User: The target is a rhodanese domain-containing protein from a Gammaproteobacteria bacterium.

Target sequence: MNFSRISVLEARLLLETSGGERAQIADIRDELAYNDAHIENAVNVNNNNLQDFIDNADVEAPVLIYCYHGNLSQGAAAFLAEQGFKHAYSLDGGYEAWKNF

Starting nanobody sequence: EVQLVESGGGVVQPGGSLRLSCAASGFTYRINAMYWYRQAAGIERELIASIFNDGLTIYVDSVKGRFTISRDNSENTMYLQMNSLRAEDTGLYYCAAKEQSGDVIYYYWGQGTLVTVSS

Predicted starting complex, target first:
């Protein structure tokens, strides 16, 4: 719905402003990929913990959602926007682009 | 036909201010974000500020605290207030817009407006 695609440069700048601990970052990749490497403070979100993620989130604050390459995360960002997140962002290029920045 | 028209460029002394405008028209879908880029002689065009339709603004470090991007959604007009201008801010300033229709992204560019900061 009202989600946005965001570049790696923009996402890095956004996270600098938000501070580390309170950043709302959802990694929707599989658990092995997440455990190997992920964006600092990202939560690995799947169908089993999605509602807990939503329940504990601040819908007025930005949420960054990323997958491997930025395709799957667009649907996830749209879903979170429908759940009331005012600033839902899908990371273009996913974790692959992030790590190679 | 989609058009982005920049205005407000000019010559200014170091420490001065300018306000750039970008009027956007002809879009079929929702404008998701608008951008200011600048291009100095001999270098590639660089992003300097972003504004999303939800009001989020993002700035590169070199302009933080000096430049303010804003948008009037009712008129599809974006602004860049530039304060405390420096010689290194000299360049051609481009407006850009990202139009999003579901999965599909369209990018559009203006022709640029020249900003010269010189003593």
């Amino acid at each position: 719905m009202n989600f946005s695609r965001i570049s790696v440069l923009e996402a890095r700048l956004l996270l600098e402003t938000s501070g580390g601990e309170r950043a709302q970052i959802a990694d929707i990749r599989d658990e092995l990929a997440y455990n190997d490497a992920h964006i600092e403070n990202a939560v690995n979100v799947n169908n089993n913990n999605l509602q807990d993620f939503i329940d504990n989130a601040d819908v007025e604050a930005p949420v960054l959602i990323y997958c491997y390459h930025g395709n799957l995360s667009q649907g996830a960002a749209a879903f979170l926007a429908e759940q009331g997140f005012k600033h839902a962002y899908s990371l273009d290029g996913g974790y692959e682009a992030w790590k190679n920045f | 036909e989609v058009q982005l028209v920049e205005s407000g460029g000019g010559v200014v002394q170091p420490g001065g201010s300018l306000r750039l405008s970008c009027a956007a028209s002809g879009f079929t879908y929702r404008i998701n974000a608008m951008y200011w880029y600048r291009q100095a002689a001999g270098i590639e065009r660089e992003l300097i500020a972003s504004i999303f339709n939800d009001g989020l603004t993002i700035y590169v470090d070199s302009v933080k605290g000096r430049f303010t991007i804003s948008r009037d959604n009712s008129e599809n007009t974006m602004y860049l207030q530039m304060n405390s201008l420096r010689a290194e801010d000299t360049g051609l300033y481009y407006c850009a817009a990202k139009e999003q229709s579901g999965d599909v992204i369209y990018y559009y560019w203006g022709q640029g407006t020249l900003v010269t900061v010189s003593s």

Model: All structures and outcomes here are model predictions rather than laboratory measurements.

User: With each chain numbered sequentially, binder I58 in CDR2 rests against the target's helical residues E10 and L13. What does I58->L do?

Model: It is predicted to improve binding, so L58 enters the parent sequence. Leucine keeps both contacts and also reaches target L14, probably because branching farther from the backbone suits this hydrophobic patch. Elsewhere, binder Q100 gains hydrogen bonds to the backbone of target F3 and R5, and target Y89 lies against binder D54 instead of F52.

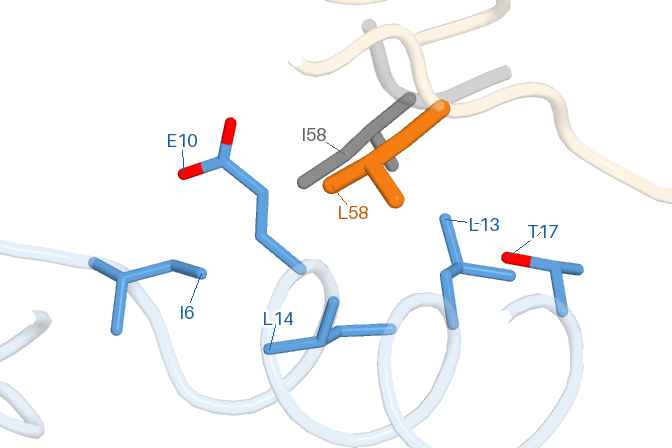
I58->L beside target E10, L13 and L14, with the old side chain gray, the new one orange and target residues blue. The close-ups each come from a single predicted structure, whose polar contacts are dashed; the text counts only contacts that most of the models share.

User: Binder R30 in CDR1 only grazes target M1. What about R30->Y?

Model: Predicted binding is essentially unchanged, and R30 stays. The tyrosine finds no lasting partner, which suggests a peripheral position. Binder D54 also loses its packing against target Y89, at no apparent cost.

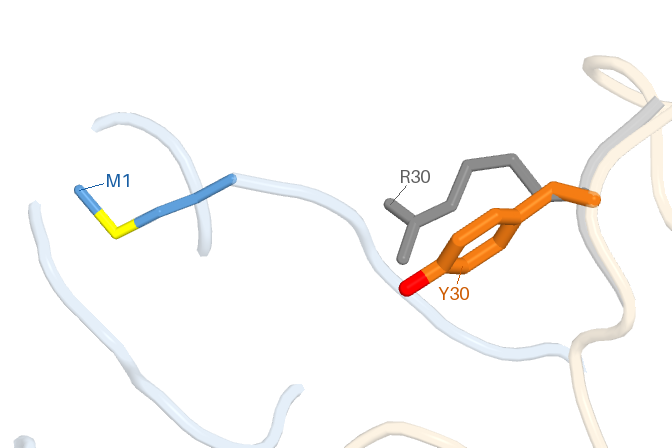
R30->Y, shown with target M1.

User: Binder F52 in CDR2 sits against target S4, I6 and E10. How does F52->G fare?

Model: The predicted loss is large, and the design has no reliable bound arrangement. Removing the whole side chain probably leaves a gap where the ring spans the target's strand and helix, and glycine may also loosen the loop.

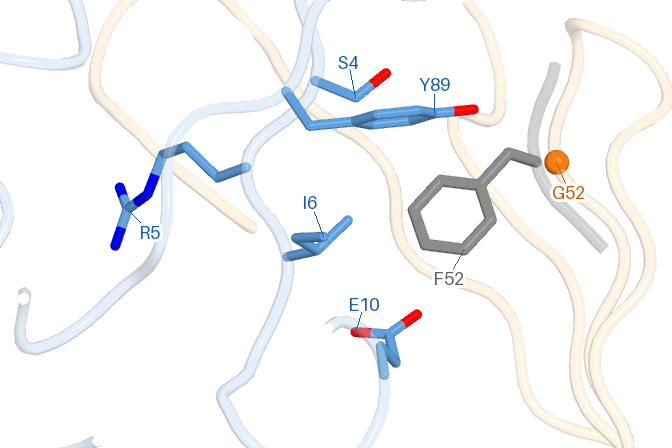
F52->G, shown with target S4, I6, E10 and Y89.

User: And F52->S, replacing the same ring?

Model: Predicted binding is far weaker, so F52 remains. The binder cannot be placed with confidence. Serine is presumably too small and polar to supply the ring's broad packing surface.

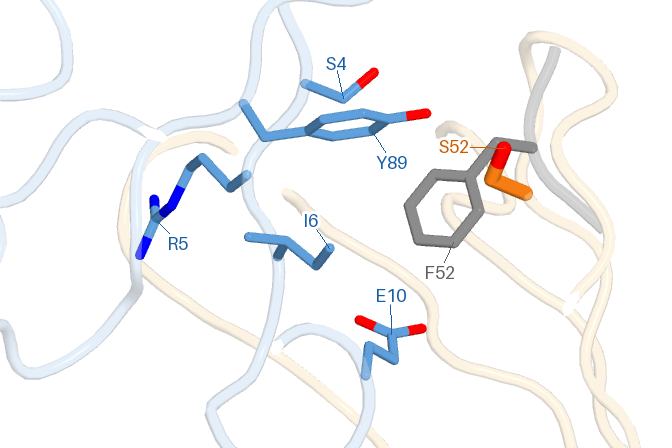
F52->S, shown with target S4, I6, E10 and Y89.

User: Next door, binder N53 makes only slight contact with target S4. What happens with N53->H?

Model: The predicted effect is positive, and H53 is carried forward. Histidine forms a hydrogen bond to target S4, perhaps because a ring nitrogen reaches the serine more readily than the shorter amide does.

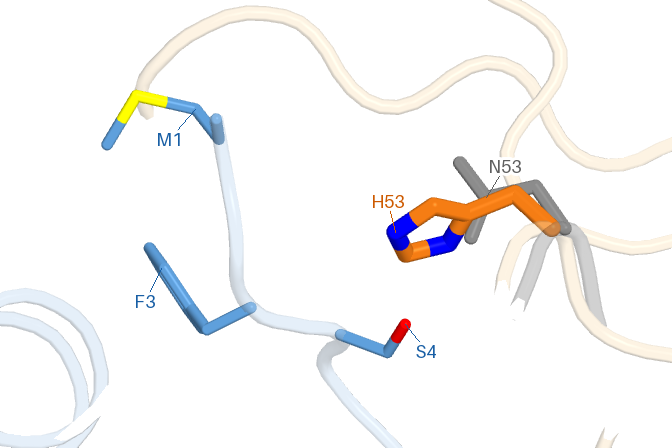
N53->H near target M1, F3 and S4.

User: Binder D54 in CDR2 hydrogen-bonds to target H87 and Y89 and leans on the H87 ring. What does D54->T do?

Model: It is predicted to impair binding severely, and D54 is kept. No dependable complex emerges. A carboxylate can accept hydrogen bonds from two partners, an arrangement that threonine's single hydroxyl probably cannot reproduce here.

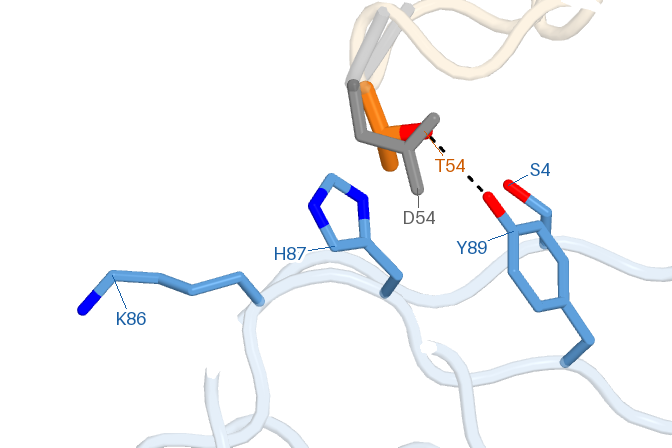
D54->T near target K86, H87 and Y89.

User: Consider Y35->N/D54->L/L58->W. Binder Y35 in CDR1 touches and hydrogen-bonds to target E10, D54 bonds to target H87 and Y89, and L58 covers target E10, L13 and L14.

Model: This design shows a large predicted loss and is set aside. Its placement is uncertain, and no single replacement can be blamed. Leucine cannot make aspartate's hydrogen bonds, asparagine may fall short of target E10, and tryptophan may crowd the helix.

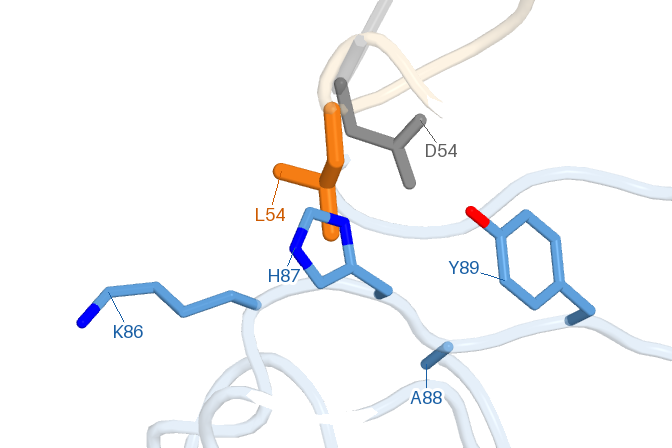
D54->L overlaid on the parent sequence's pose, with target K86, H87 and Y89.

User: What about F52->N/Q100->Y/G102->W? Binder F52 contacts target S4, I6 and E10. In CDR3, Q100 bonds to the backbone of target F3 and R5 while lying against S4 and R5, and G102 skims target Q74.

Model: Predicted binding is much weaker, and the parent sequence stands. There is no trustworthy pose to inspect. Losing the F52 ring could be enough, judging from its single replacements, so the effects of the two new aromatics remain unknown.

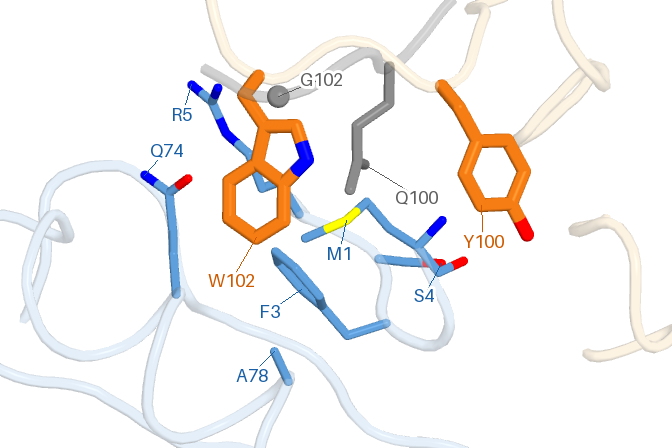
Q100->Y/G102->W overlaid on the parent sequence's pose, with target F3, S4, R5 and Q74.

User: How does Y35->H/D54->I/L58->M compare? These binder positions meet target E10, the H87 and Y89 pair, and the helix around L13, respectively.

Model: The predicted effect is strongly negative, so none is adopted. The binder has no well-defined position on the target. Isoleucine removes the D54 carboxylate, a plausible cause, but the other replacements may contribute.

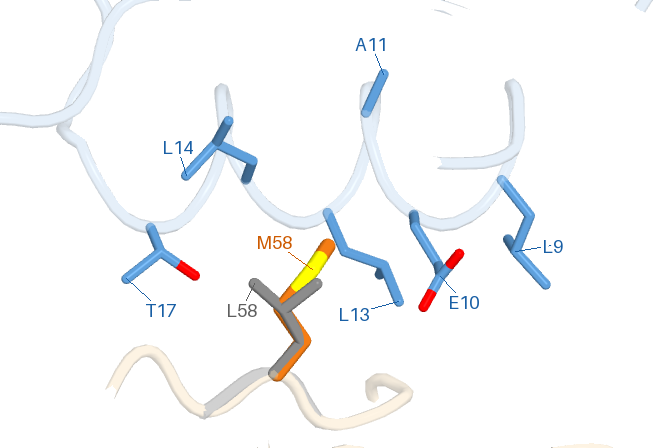
L58->M overlaid on the parent sequence's pose, with target E10, L13 and L14.

User: Binder H53 bonds to target S4. In CDR3, D103 bonds through its backbone to target R5, and I105 rests against that arginine. What does H53->N/D103->S/I105->T give?

Model: It gives a predicted gain, and all three enter the parent sequence. S103 keeps the backbone bond and adds a hydrogen bond to target Q74, while T105 still lies against target R5. N53 again only brushes target S4, and binder N32 loses its packing there. Since histidine at 53 is favored when tried alone, the CDR3 pair probably supplies the benefit, although their shares cannot be separated.

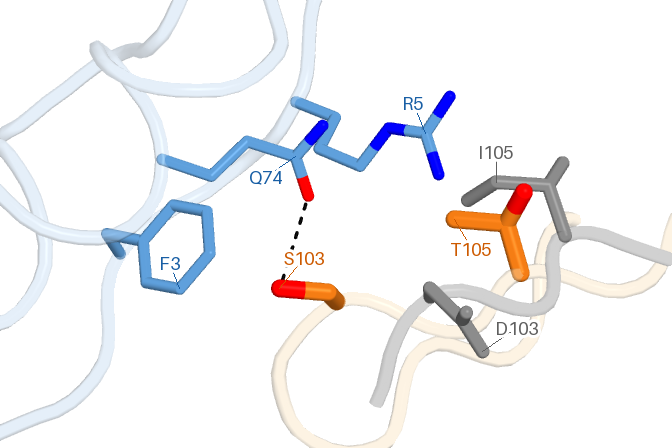
D103->S/I105->T beside target F3, R5 and Q74.

User: Binder S50 in CDR2 now has only marginal contact with target E10. What about S50->I?

Model: Predicted binding is far weaker, so S50 stays. Isoleucine reaches target L13, but the interface rearranges. Binder F52 leaves target S4 and E10 for Y89, and binder N32 loses its hydrogen bond to target S4. Binder L56 meets target P62, and binder K98 forms a salt bridge with target E10. The added bulk seems to dislodge contacts that matter more than these new ones.

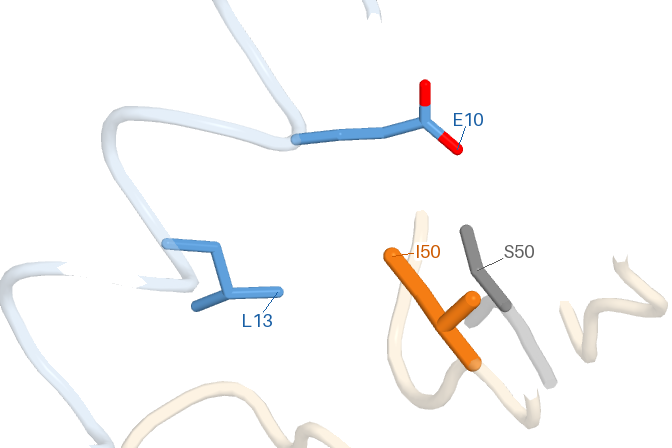
S50->I beside target E10 and L13.

User: Binder L58 contacts target E10, L13 and L14. What does L58->I do in this background?

Model: It is predicted to impair binding, and L58 is retained. Isoleucine keeps target E10 and L13 but loses L14, supporting the idea that leucine's shape fits this helix better. Binder Y35 also loses its bond to target E10, and binder Q100 its packing against target S4.

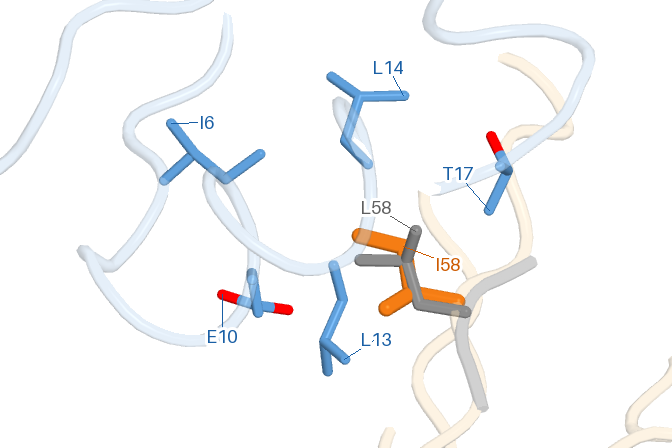
L58->I beside target E10, L13 and L14.

User: Take T57->P/Q100->R/S103->D. Binder T57 in CDR2 grazes target T17, Q100 holds the backbone of target F3 and R5, and S103 bonds to target R5 and Q74.

Model: A large predicted loss leaves the parent sequence as it is. No convincing bound pose appears, so the cause is unresolved. Proline could distort the CDR2 backbone, arginine could be repelled by target R5, and aspartate could forfeit the bond to target Q74.

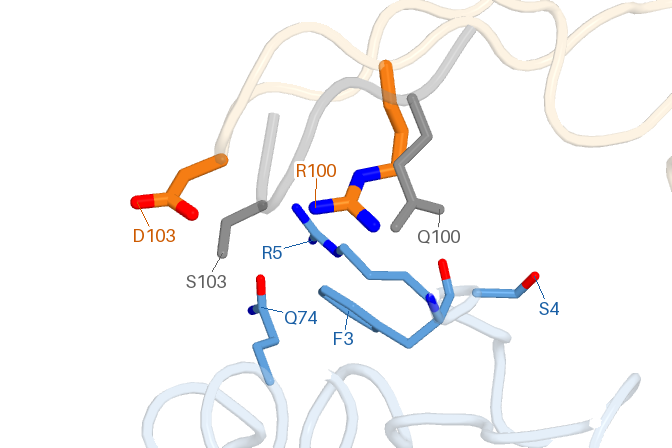
Q100->R/S103->D overlaid on the parent sequence's pose, with target F3, S4, R5 and Q74.

User: What happens with F52->I, where the binder's ring meets target S4, I6 and E10?

Model: The predicted effect is strongly negative, and F52 stays. Isoleucine touches target Y89 instead of those residues. Binder Y35 loses its bond to target E10, and binder Q100 no longer rests on target S4 and R5. Hydrophobicity alone appears insufficient, and the ring's length and flat shape probably matter.

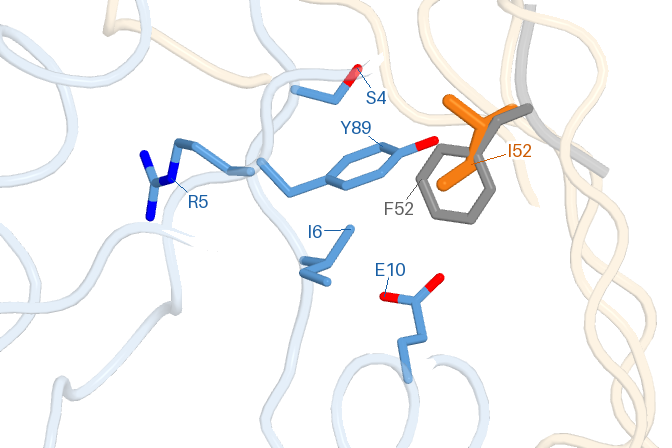
F52->I, shown with target S4, I6, E10 and Y89.

User: And D54->A, at the binder residue that bonds to target H87 and Y89?

Model: Predicted binding is much weaker, so D54 remains. Alanine makes neither bond and merely brushes target K86 and H87. Binder F52 gains contact with target Y89, but binder Y35 loses its bond to target E10, and binder Q100 loses its packing against target S4 and its bond to the R5 backbone. The carboxylate may therefore help position the whole interface.

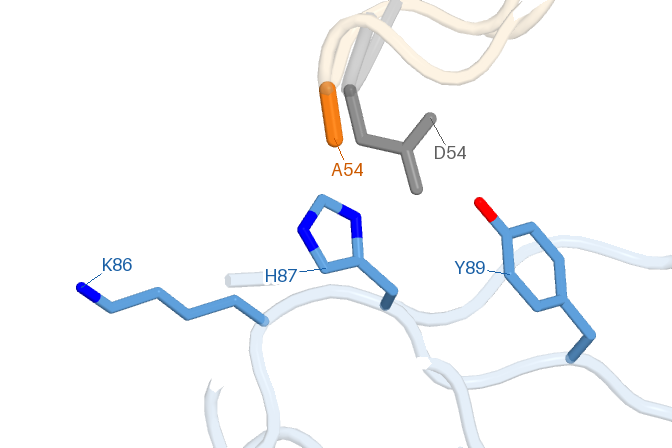
D54->A near target K86, H87 and Y89.

User: Binder Y35 hydrogen-bonds to target E10. What does Y35->R do?

Model: It is predicted to impair binding greatly, and Y35 is kept. Arginine forms a salt bridge with target E10, and binder T105 gains a hydrogen bond to target R5. However, binder K98 now lies near the likewise positive R5, and binder Q100 loses its bonds to the target backbone and its packing against S4. The new charge pair probably cannot offset this disruption of CDR3.

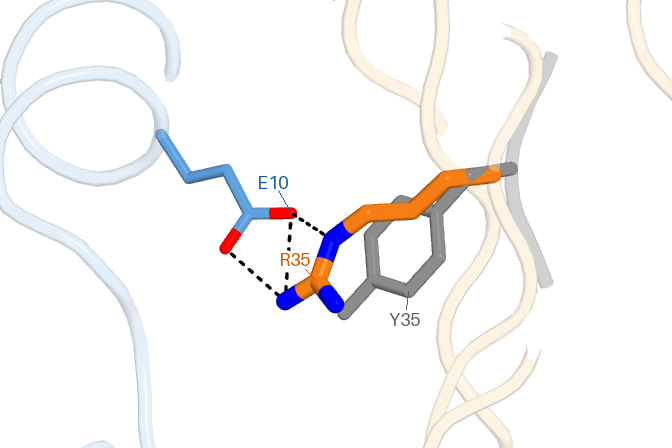
Y35->R beside target E10.

User: Which design ranks highest overall?

Model: The one carrying I58->L/D103->S/I105->T relative to the start. Its predicted binding is far stronger than the starting design's, and its interface is modelled with confidence.

Final sequence: EVQLVESGGGVVQPGGSLRLSCAASGFTYRINAMYWYRQAAGIERELIASIFNDGLTLYVDSVKGRFTISRDNSENTMYLQMNSLRAEDTGLYYCAAKEQSGSVTYYYWGQGTLVTVSS

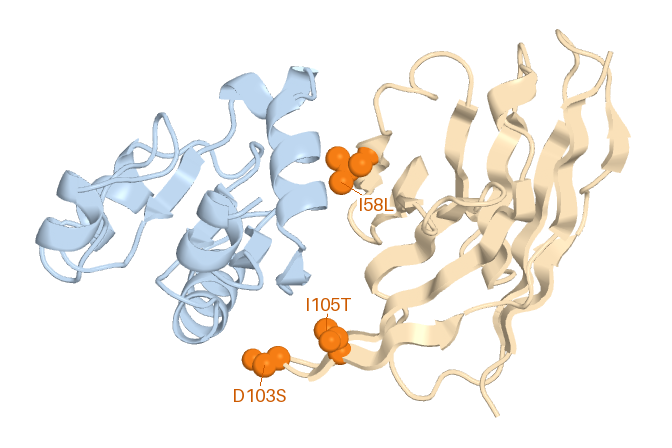
The whole final complex, with the target pale blue, the binder pale orange and side chains that differ from the start as orange spheres.

User: What does this target want from a binder?

Model: In CDR2, the predictions favor an aromatic F52 against target S4, I6 and E10, and a D54 carboxylate bonding to target H87 and Y89. They prefer leucine to isoleucine at 58, where it reaches target L14, and a small serine at 50. In CDR1, they favor Y35 bonding to target E10.

In CDR3, the favored design has the Q100 amide bonding to the target backbone, with small polar S103 and T105 beside target R5 and S103 also reaching Q74. These preferences are less certain because the positions change only in combinations.

The predictions argue against removing the ring at 52 or the carboxylate at 54, adding bulk at 50, or placing arginine at 35. A new contact, even a salt bridge, is not expected to help when it comes at the expense of the existing network.